The target was a polymerase nucleotidyl transferase domain-containing protein from Rhodospirillales, and the sequence used may represent only one domain of it. Its site combined the helical stretches near its C-terminus with the adjoining loops and strands, presenting both charged and nonpolar side chains.

Target sequence: MRATVPPDLLDSVVAFFQPQRVILFGSRARGDDGADSDVDLLVVVDDDTPAEKVTLQAGYESRRSYRKAVDVIPVRDSVFRKKRNIVGTLSFSAAHDGVVVYERS

The starting binder was an antibody Fv: VH: QVQLQQSGPELVRPGASVKMSCKASGYTFTKSTIHWVKQRPGQALEWIGMIIPDDGRATLNQKFRGKATLNVDKSSNTAYMQLSSLTSEDSAVYYCARAGSGLDYWGQGTTLTVSS VL: DIQMTQSPASLSASVGETVTITCRASENIRYDLTWYQQKQGKSPQLLVYNADTLDEGVPSRFSGSGSGTQFSLKINSLQPEDFGGYFCQHDDLGRLTFGGGTKLEVK

A model of the two together, with the target as the first chain:
Amino acid sequence: MRATVPPDLLDSVVAFFQPQRVILFGSRARGDDGADSDVDLLVVVDDDTPAEKVTLQAGYESRRSYRKAVDVIPVRDSVFRKKRNIVGTLSFSAAHDGVVVYERS
Amino acid sequence: QVQLQQSGPELVRPGASVKMSCKASGYTFTKSTIHWVKQRPGQALEWIGMIIPDDGRATLNQKFRGKATLNVDKSSNTAYMQLSSLTSEDSAVYYCARAGSGLDYWGQGTTLTVSS
Amino acid sequence: DIQMTQSPASLSASVGETVTITCRASENIRYDLTWYQQKQGKSPQLLVYNADTLDEGVPSRFSGSGSGTQFSLKINSLQPEDFGGYFCQHDDLGRLTFGGGTKLEVK
């Protein structure tokens, strides 16, 4: 089964964060999800992104119009690079199980 | 001190199998991936694969599917690689390495010689 | 698969000289490029990660640069201990690709 992200959700997240990358991870990225599985997005943002935008509340705000269960988790680029090889972190899961669904050109 | 101690040199005949080990110490074994790398004399490094010690999942370079098998024993903090159906092309030094900000700690290498 | 092309394959230089080694990726890899040093008969050692960040303990005469598809390792004022092998490496979500290597020899 191919990993997909609803285009409206992705567009909203990208418009909100203007990120470097958005990575789909978790059960949907691994292909072991059902129709009701959560969408897990790691949003890699520039290091100079304001602190209020690097929060779980900002993640919720970026997808507020999307009515299904979704986790949108922003992370600074430097933090992603530091943690992507540490087993058990979200950055590790995204780096090793994830699918890049958006990348800034 | 992070240390990866590899098993000693192996001299084997073509067609045999060999299993080599990589014992980790000085860090939490389940918190980092272990990579295996091949280097023939005078040649470049070649990535074989990696294993996640926490759950035992391995990813192999397509070139080594059917050749290499990766395993871990969490109780002894040891990673293993088995190479099967050995040929002279398998004669090389084999390294294990821990992934951090790159492959930040390497074993001393295990020399494998496949000789008729 | 992403290919890493490293040049030159070998290089002769004298102590005190400055040298540059390059690594080219077949597609945009952003900053995901690592450099290793390997002295004759020894295991590789991490030198630079994320294209430009020196590992702890690496002398400041080493510097990495580049992004996208073109990367360089520069060694200013070569010291006797700097001669040996150098490899670049890309990390594609846990799958690693090495460059062909550069042998730096004393002239």

Residues are numbered sequentially along each chain, not by an antibody scheme. The prefixes H: and L: mark the binder's heavy and light chains, and target residues carry no prefix. All structures and binding outcomes were computed, not measured. Each round altered the parent, meaning the best design up to that point.

In the first round the binder was modified through L:D91->E, and its predicted affinity for the target rose sharply. The aspartate in CDR-L3 had only grazed N85. Glutamate lay against R84, formed a salt bridge with it and hydrogen-bonded to N85, which suggested that one extra methylene brought the carboxylate within reach of both. Elsewhere, L:D32 came to rest on R81 and L:D92 paired with R21, while H:I52 lost contact with V87. This variant became the parent.

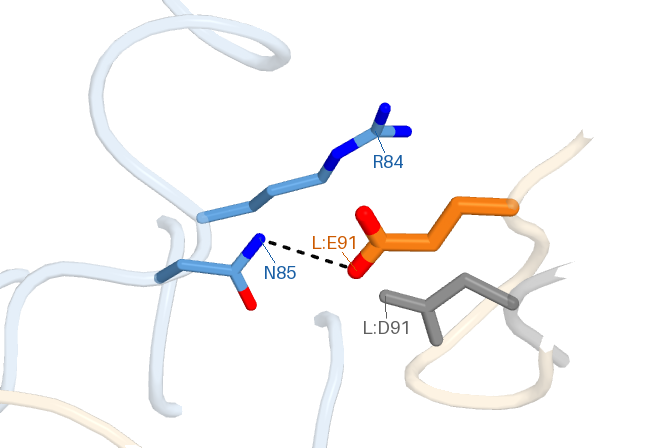
L:D91->E beside R84 and N85, with the old side chain in gray, the new one in orange and the target's residues in blue. Each close-up shows one of several predicted models, with close polar atoms joined by dashes; the text goes by what most predictions agree on, which may be fewer bonds.

The L:L93->M variant of the second round was predicted to bind the target better. Leucine at this CDR-L3 position had rested on A95, whereas methionine also reached I23, G98 and V100. Its longer, unbranched side chain probably followed this nonpolar patch between helix and strands more closely. The replacement was carried forward alongside L:E91.

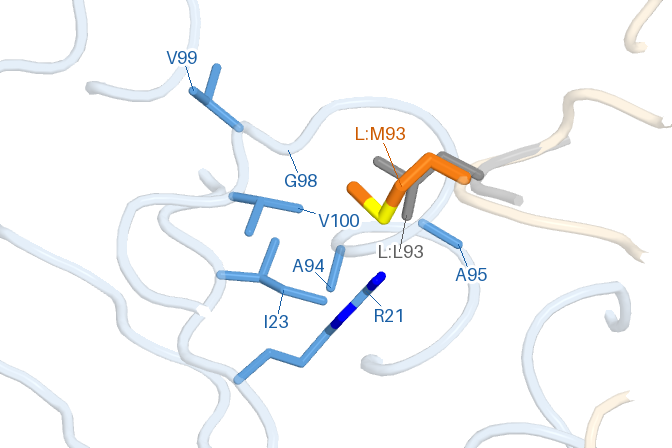
L:L93->M with target residues including I23, A95, G98 and V100.

In the third round, the H:I52->M variant's modelled grip on the target was looser than before. Both side chains lay against F92 and H96 from CDR-H2, so the contacts did not explain the decline. With no new partner to reach, methionine may have offered only more flexibility than the branched isoleucine. The parent was retained.

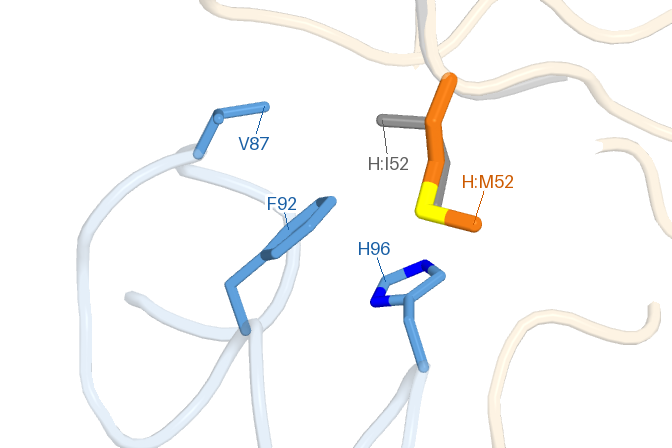
H:I52->M near V87, F92 and H96.

The fourth round combined L:D32->Y with L:M93->F, and the computed affinity fell steeply. In CDR-L1, L:D32 had touched R81 and formed a salt bridge with R84; tyrosine lay against R84 without that charge pairing and hydrogen-bonded to R21. Phenylalanine kept A95 and G98 and added H96, but gave up I23 and V100. Contacts also shifted elsewhere, with H:M50 and H:I52 both leaving H96. Either replacement could have been responsible, and neither was kept.

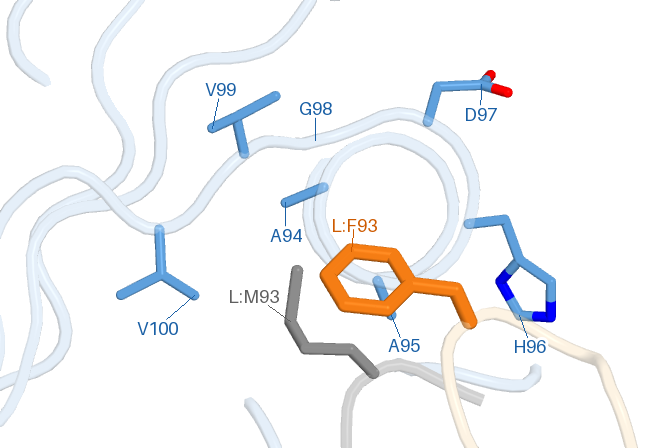
L:M93->F, one of the round's two replacements, beside the target segment from A94 to V100.

The L:D32->S variant of the fifth round was expected to bind the target far worse. Its placement on the target was too uncertain for new contacts to be described. Serine is short and neutral and could not reproduce the salt bridge to R84, so the result suggested that an acid beside R81 and R84 helped to anchor the binder. L:D32 stayed.

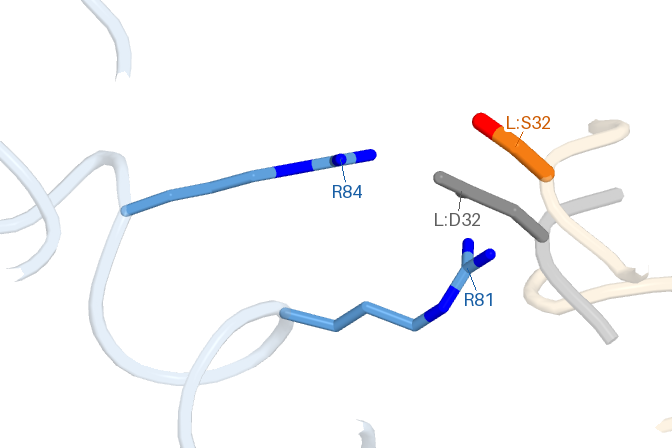
L:D32->S with R81 and R84.

With H:K31->P in the sixth round, the predicted grip was much looser than before. This CDR-H1 residue bound V87 through a hydrogen bond between the two backbones, which survived the replacement. Further away, H:I52 lost H96, and L:R30 exchanged its salt bridge with D77 for one with E103. The local contact did not account for the loss, although proline's ring may have constrained the loop unfavorably. The variant was discarded.

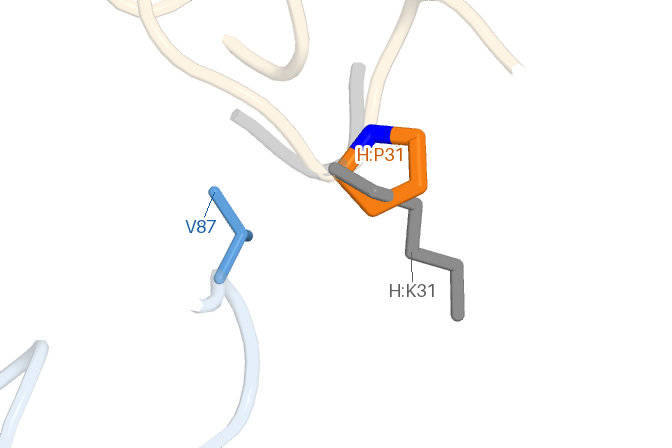
H:K31->P next to V87.

In the seventh round the binder was modified through H:R57->H, and its modelled affinity dropped markedly. Arginine had extended from CDR-H2 to form a salt bridge with D97, whereas histidine, shorter and mostly uncharged at neutral pH, found no lasting partner. L:D32 gained a salt bridge with R81, but the contacts of H:I52 with H96 and L:R30 with D77 were lost, as was a backbone hydrogen bond between L:E91 and R84. Losing the pairing with D97 plausibly contributed, and the parent stood.

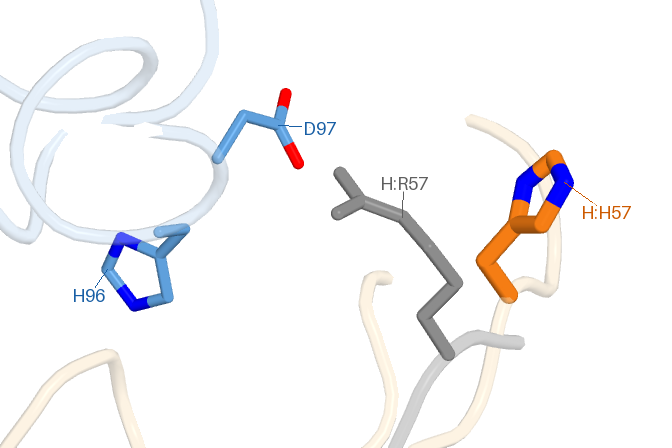
H:R57->H with H96 and D97.

The H:K31->R variant of the eighth round was predicted to bind the target about as well as the parent. The backbone hydrogen bond to V87 persisted, as might be expected when one long, basic side chain replaces another at a position that binds through its main chain. The position thus seemed to tolerate a conservative change, though not proline. Lysine was retained.

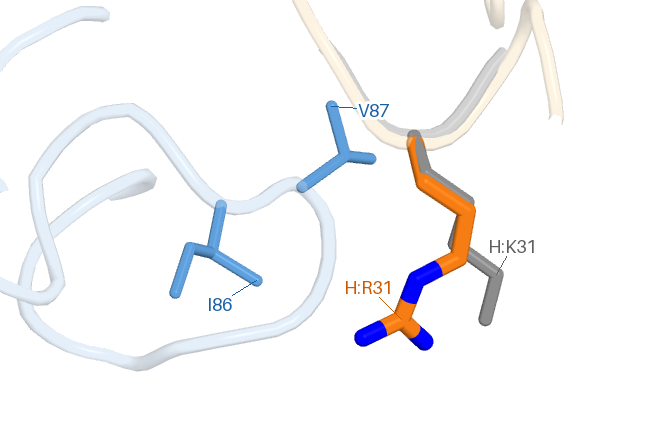
H:K31->R beside I86 and V87.

In the ninth round, with H:A99->L and H:G100->L together, the computed grip was scarcely tighter or looser than before. In CDR-H3, H:L99 still touched N85 and H:L100 kept the backbone hydrogen bond to it. H:M50 lost H96, and the backbone hydrogen bond between L:E91 and R84 disappeared. The larger side chains found no new partners, and apparently had little to gain beside a polar asparagine. The pair was not adopted.

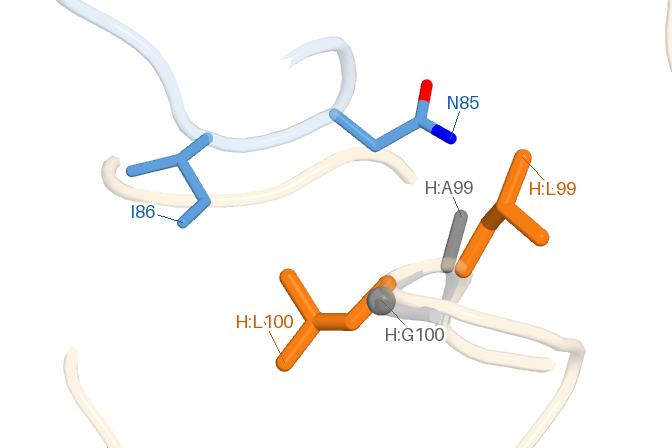
H:A99->L and H:G100->L near N85 and I86.

The tenth round introduced H:R57->K, and the predicted affinity fell a long way. Lysine preserved the salt bridge with D97, although the L:R30 bridge to D77 and the backbone hydrogen bond between L:E91 and R84 were lost. Taken with the histidine result, this implied that positive charge alone was insufficient. Arginine's reach and its flat guanidinium group, which can donate several hydrogen bonds, may have held the binder in a better orientation. H:R57 was kept.

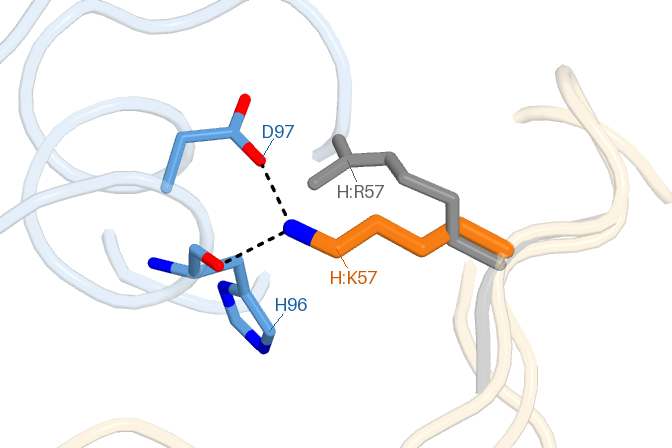
H:R57->K with H96 and D97.

The variant carrying L:R30->S and L:M93->Y in the eleventh round was modelled as binding the target much worse. In CDR-L1, arginine had lain against Q20, hydrogen-bonded to it and paired with D77, while serine merely brushed R21. Tyrosine touched A95 and H96 and hydrogen-bonded to the G98 backbone but, like phenylalanine, missed I23 and V100. Other losses included the salt bridge between L:D92 and R21. A rigid ring may have suited the nonpolar patch poorly, but neither aromatic residue was tested alone. Both replacements were dropped.

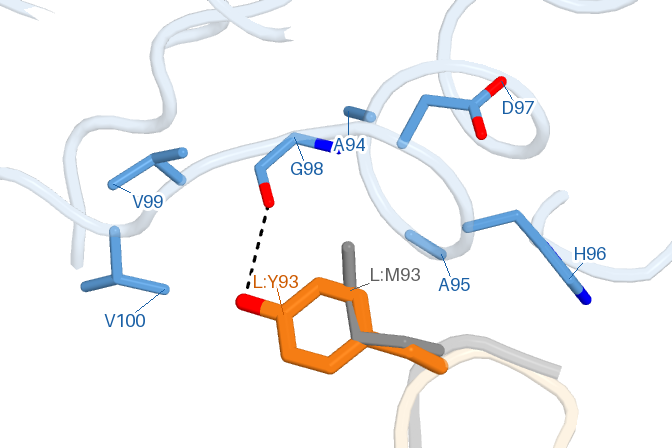
L:M93->Y beside the segment from A94 to V100, with the old binder laid onto the new pose.

After L:D92->N and L:G94->A in the twelfth round, the expected grip was essentially no tighter or looser than before. In CDR-L3, the salt bridge to R21 became a hydrogen bond, and alanine settled against H96, which glycine had only approached. Either both changes mattered little, or a small gain offset a small loss. The parent was unchanged.

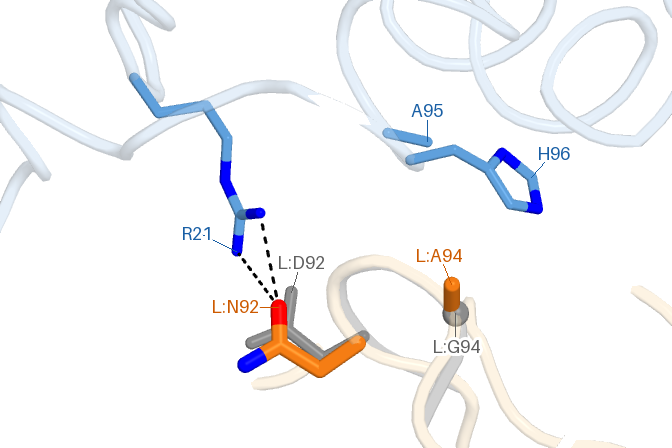
L:D92->N and L:G94->A with R21, A95 and H96.

In the thirteenth round the binder was modified through L:R30->Y and L:Y31->V, and its predicted affinity rose. L:Y30 stayed against Q20 but lacked arginine's hydrogen bond and its salt bridge with D77. L:V31, like the tyrosine before it, hardly met R81. These contacts did not explain the gain, and neither replacement could be credited alone. One possibility was that removing a positive charge helped near the basic R21 and R81. The bridge to D77 was evidently dispensable in this pairing, and the variant became the parent.

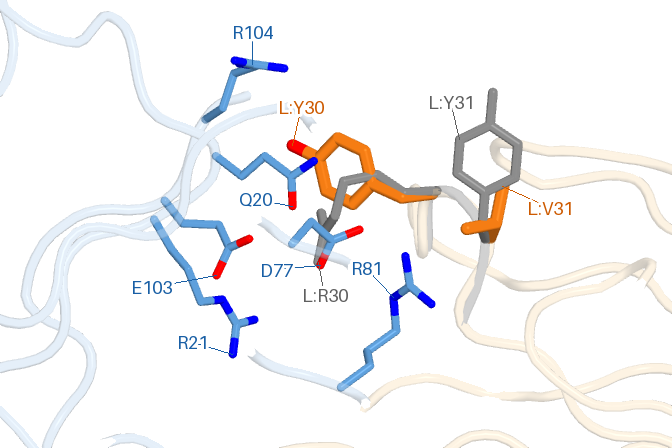
L:R30->Y and L:Y31->V among target residues including Q20, R21, D77 and R81.

The fourteenth round's variant, with L:M93->G and L:G94->Y, was predicted to bind the target far worse. Glycine gave up methionine's hold on the nonpolar patch and only skimmed R84 and A95. Tyrosine lay against H96, and L:D92 lost its salt bridge with R21. Uncovering the patch was a likely cause, although the bulk added next door could also have contributed. Neither replacement was carried forward.

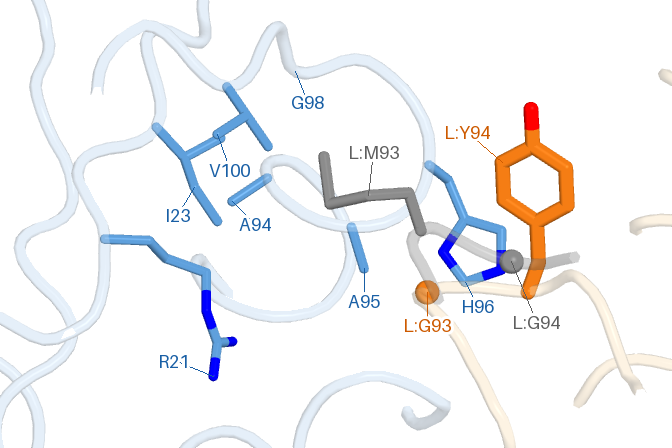
L:M93->G and L:G94->Y with target residues including I23, A95, H96 and V100.

In the fifteenth round, the L:E91->Y variant's computed grip was far looser than before. Tyrosine maintained close contact and a backbone hydrogen bond with R84, and hydrogen-bonded to N85 and H96. It could not form the salt bridge to R84, however, and H:I52 lost H96. Since aspartate had also been much poorer than glutamate, the position appeared to need both negative charge and sufficient reach. Glutamate was retained.

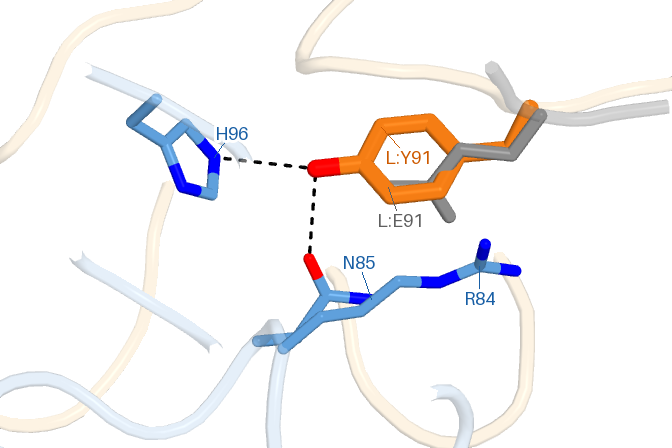
L:E91->Y with R84, N85 and H96.

The best design overall was therefore that of the thirteenth round, carrying L:D91->E, L:L93->M, L:R30->Y and L:Y31->V. Its interface was modelled with confidence, and it was predicted to bind far better than the starting antibody.

Its sequence was: VH: QVQLQQSGPELVRPGASVKMSCKASGYTFTKSTIHWVKQRPGQALEWIGMIIPDDGRATLNQKFRGKATLNVDKSSNTAYMQLSSLTSEDSAVYYCARAGSGLDYWGQGTTLTVSS VL: DIQMTQSPASLSASVGETVTITCRASENIYVDLTWYQQKQGKSPQLLVYNADTLDEGVPSRFSGSGSGTQFSLKINSLQPEDFGGYFCQHEDMGRLTFGGGTKLEVK

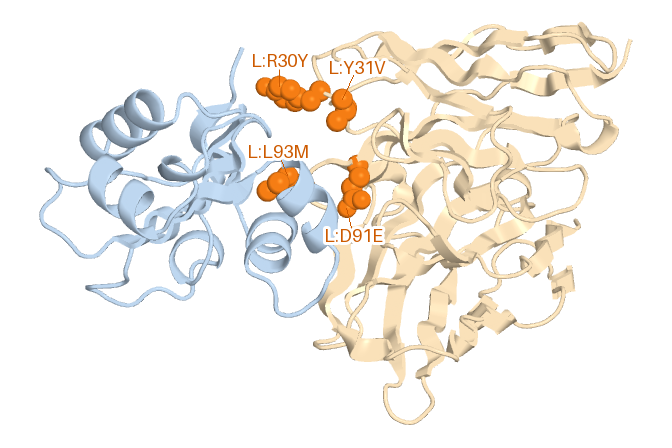
The whole final complex, with the target in pale blue, the binder in pale orange and the side chains that differ from the start as orange spheres.

Overall, the predictions favored acidic side chains around R84: glutamate at L:91, long enough to engage both R84 and N85, and aspartate at L:32, which also touched R81. They favored flexible, nonpolar methionine at L:93 for the patch formed by I23, A95, G98 and V100, arginine at H:57 opposite D97, and isoleucine over methionine at H:52 against F92 and H96. L:Y30 and L:V31 were preferred as a pair, while H:31, H:99 and H:100 tolerated some change with the backbone hydrogen bonds to V87 and N85 intact. The predictions argued against removing either acid near R84, substituting even lysine for H:R57, and placing proline at H:31. Aromatic residues and glycine at L:93 were also disfavored, though only ever tested alongside a second replacement.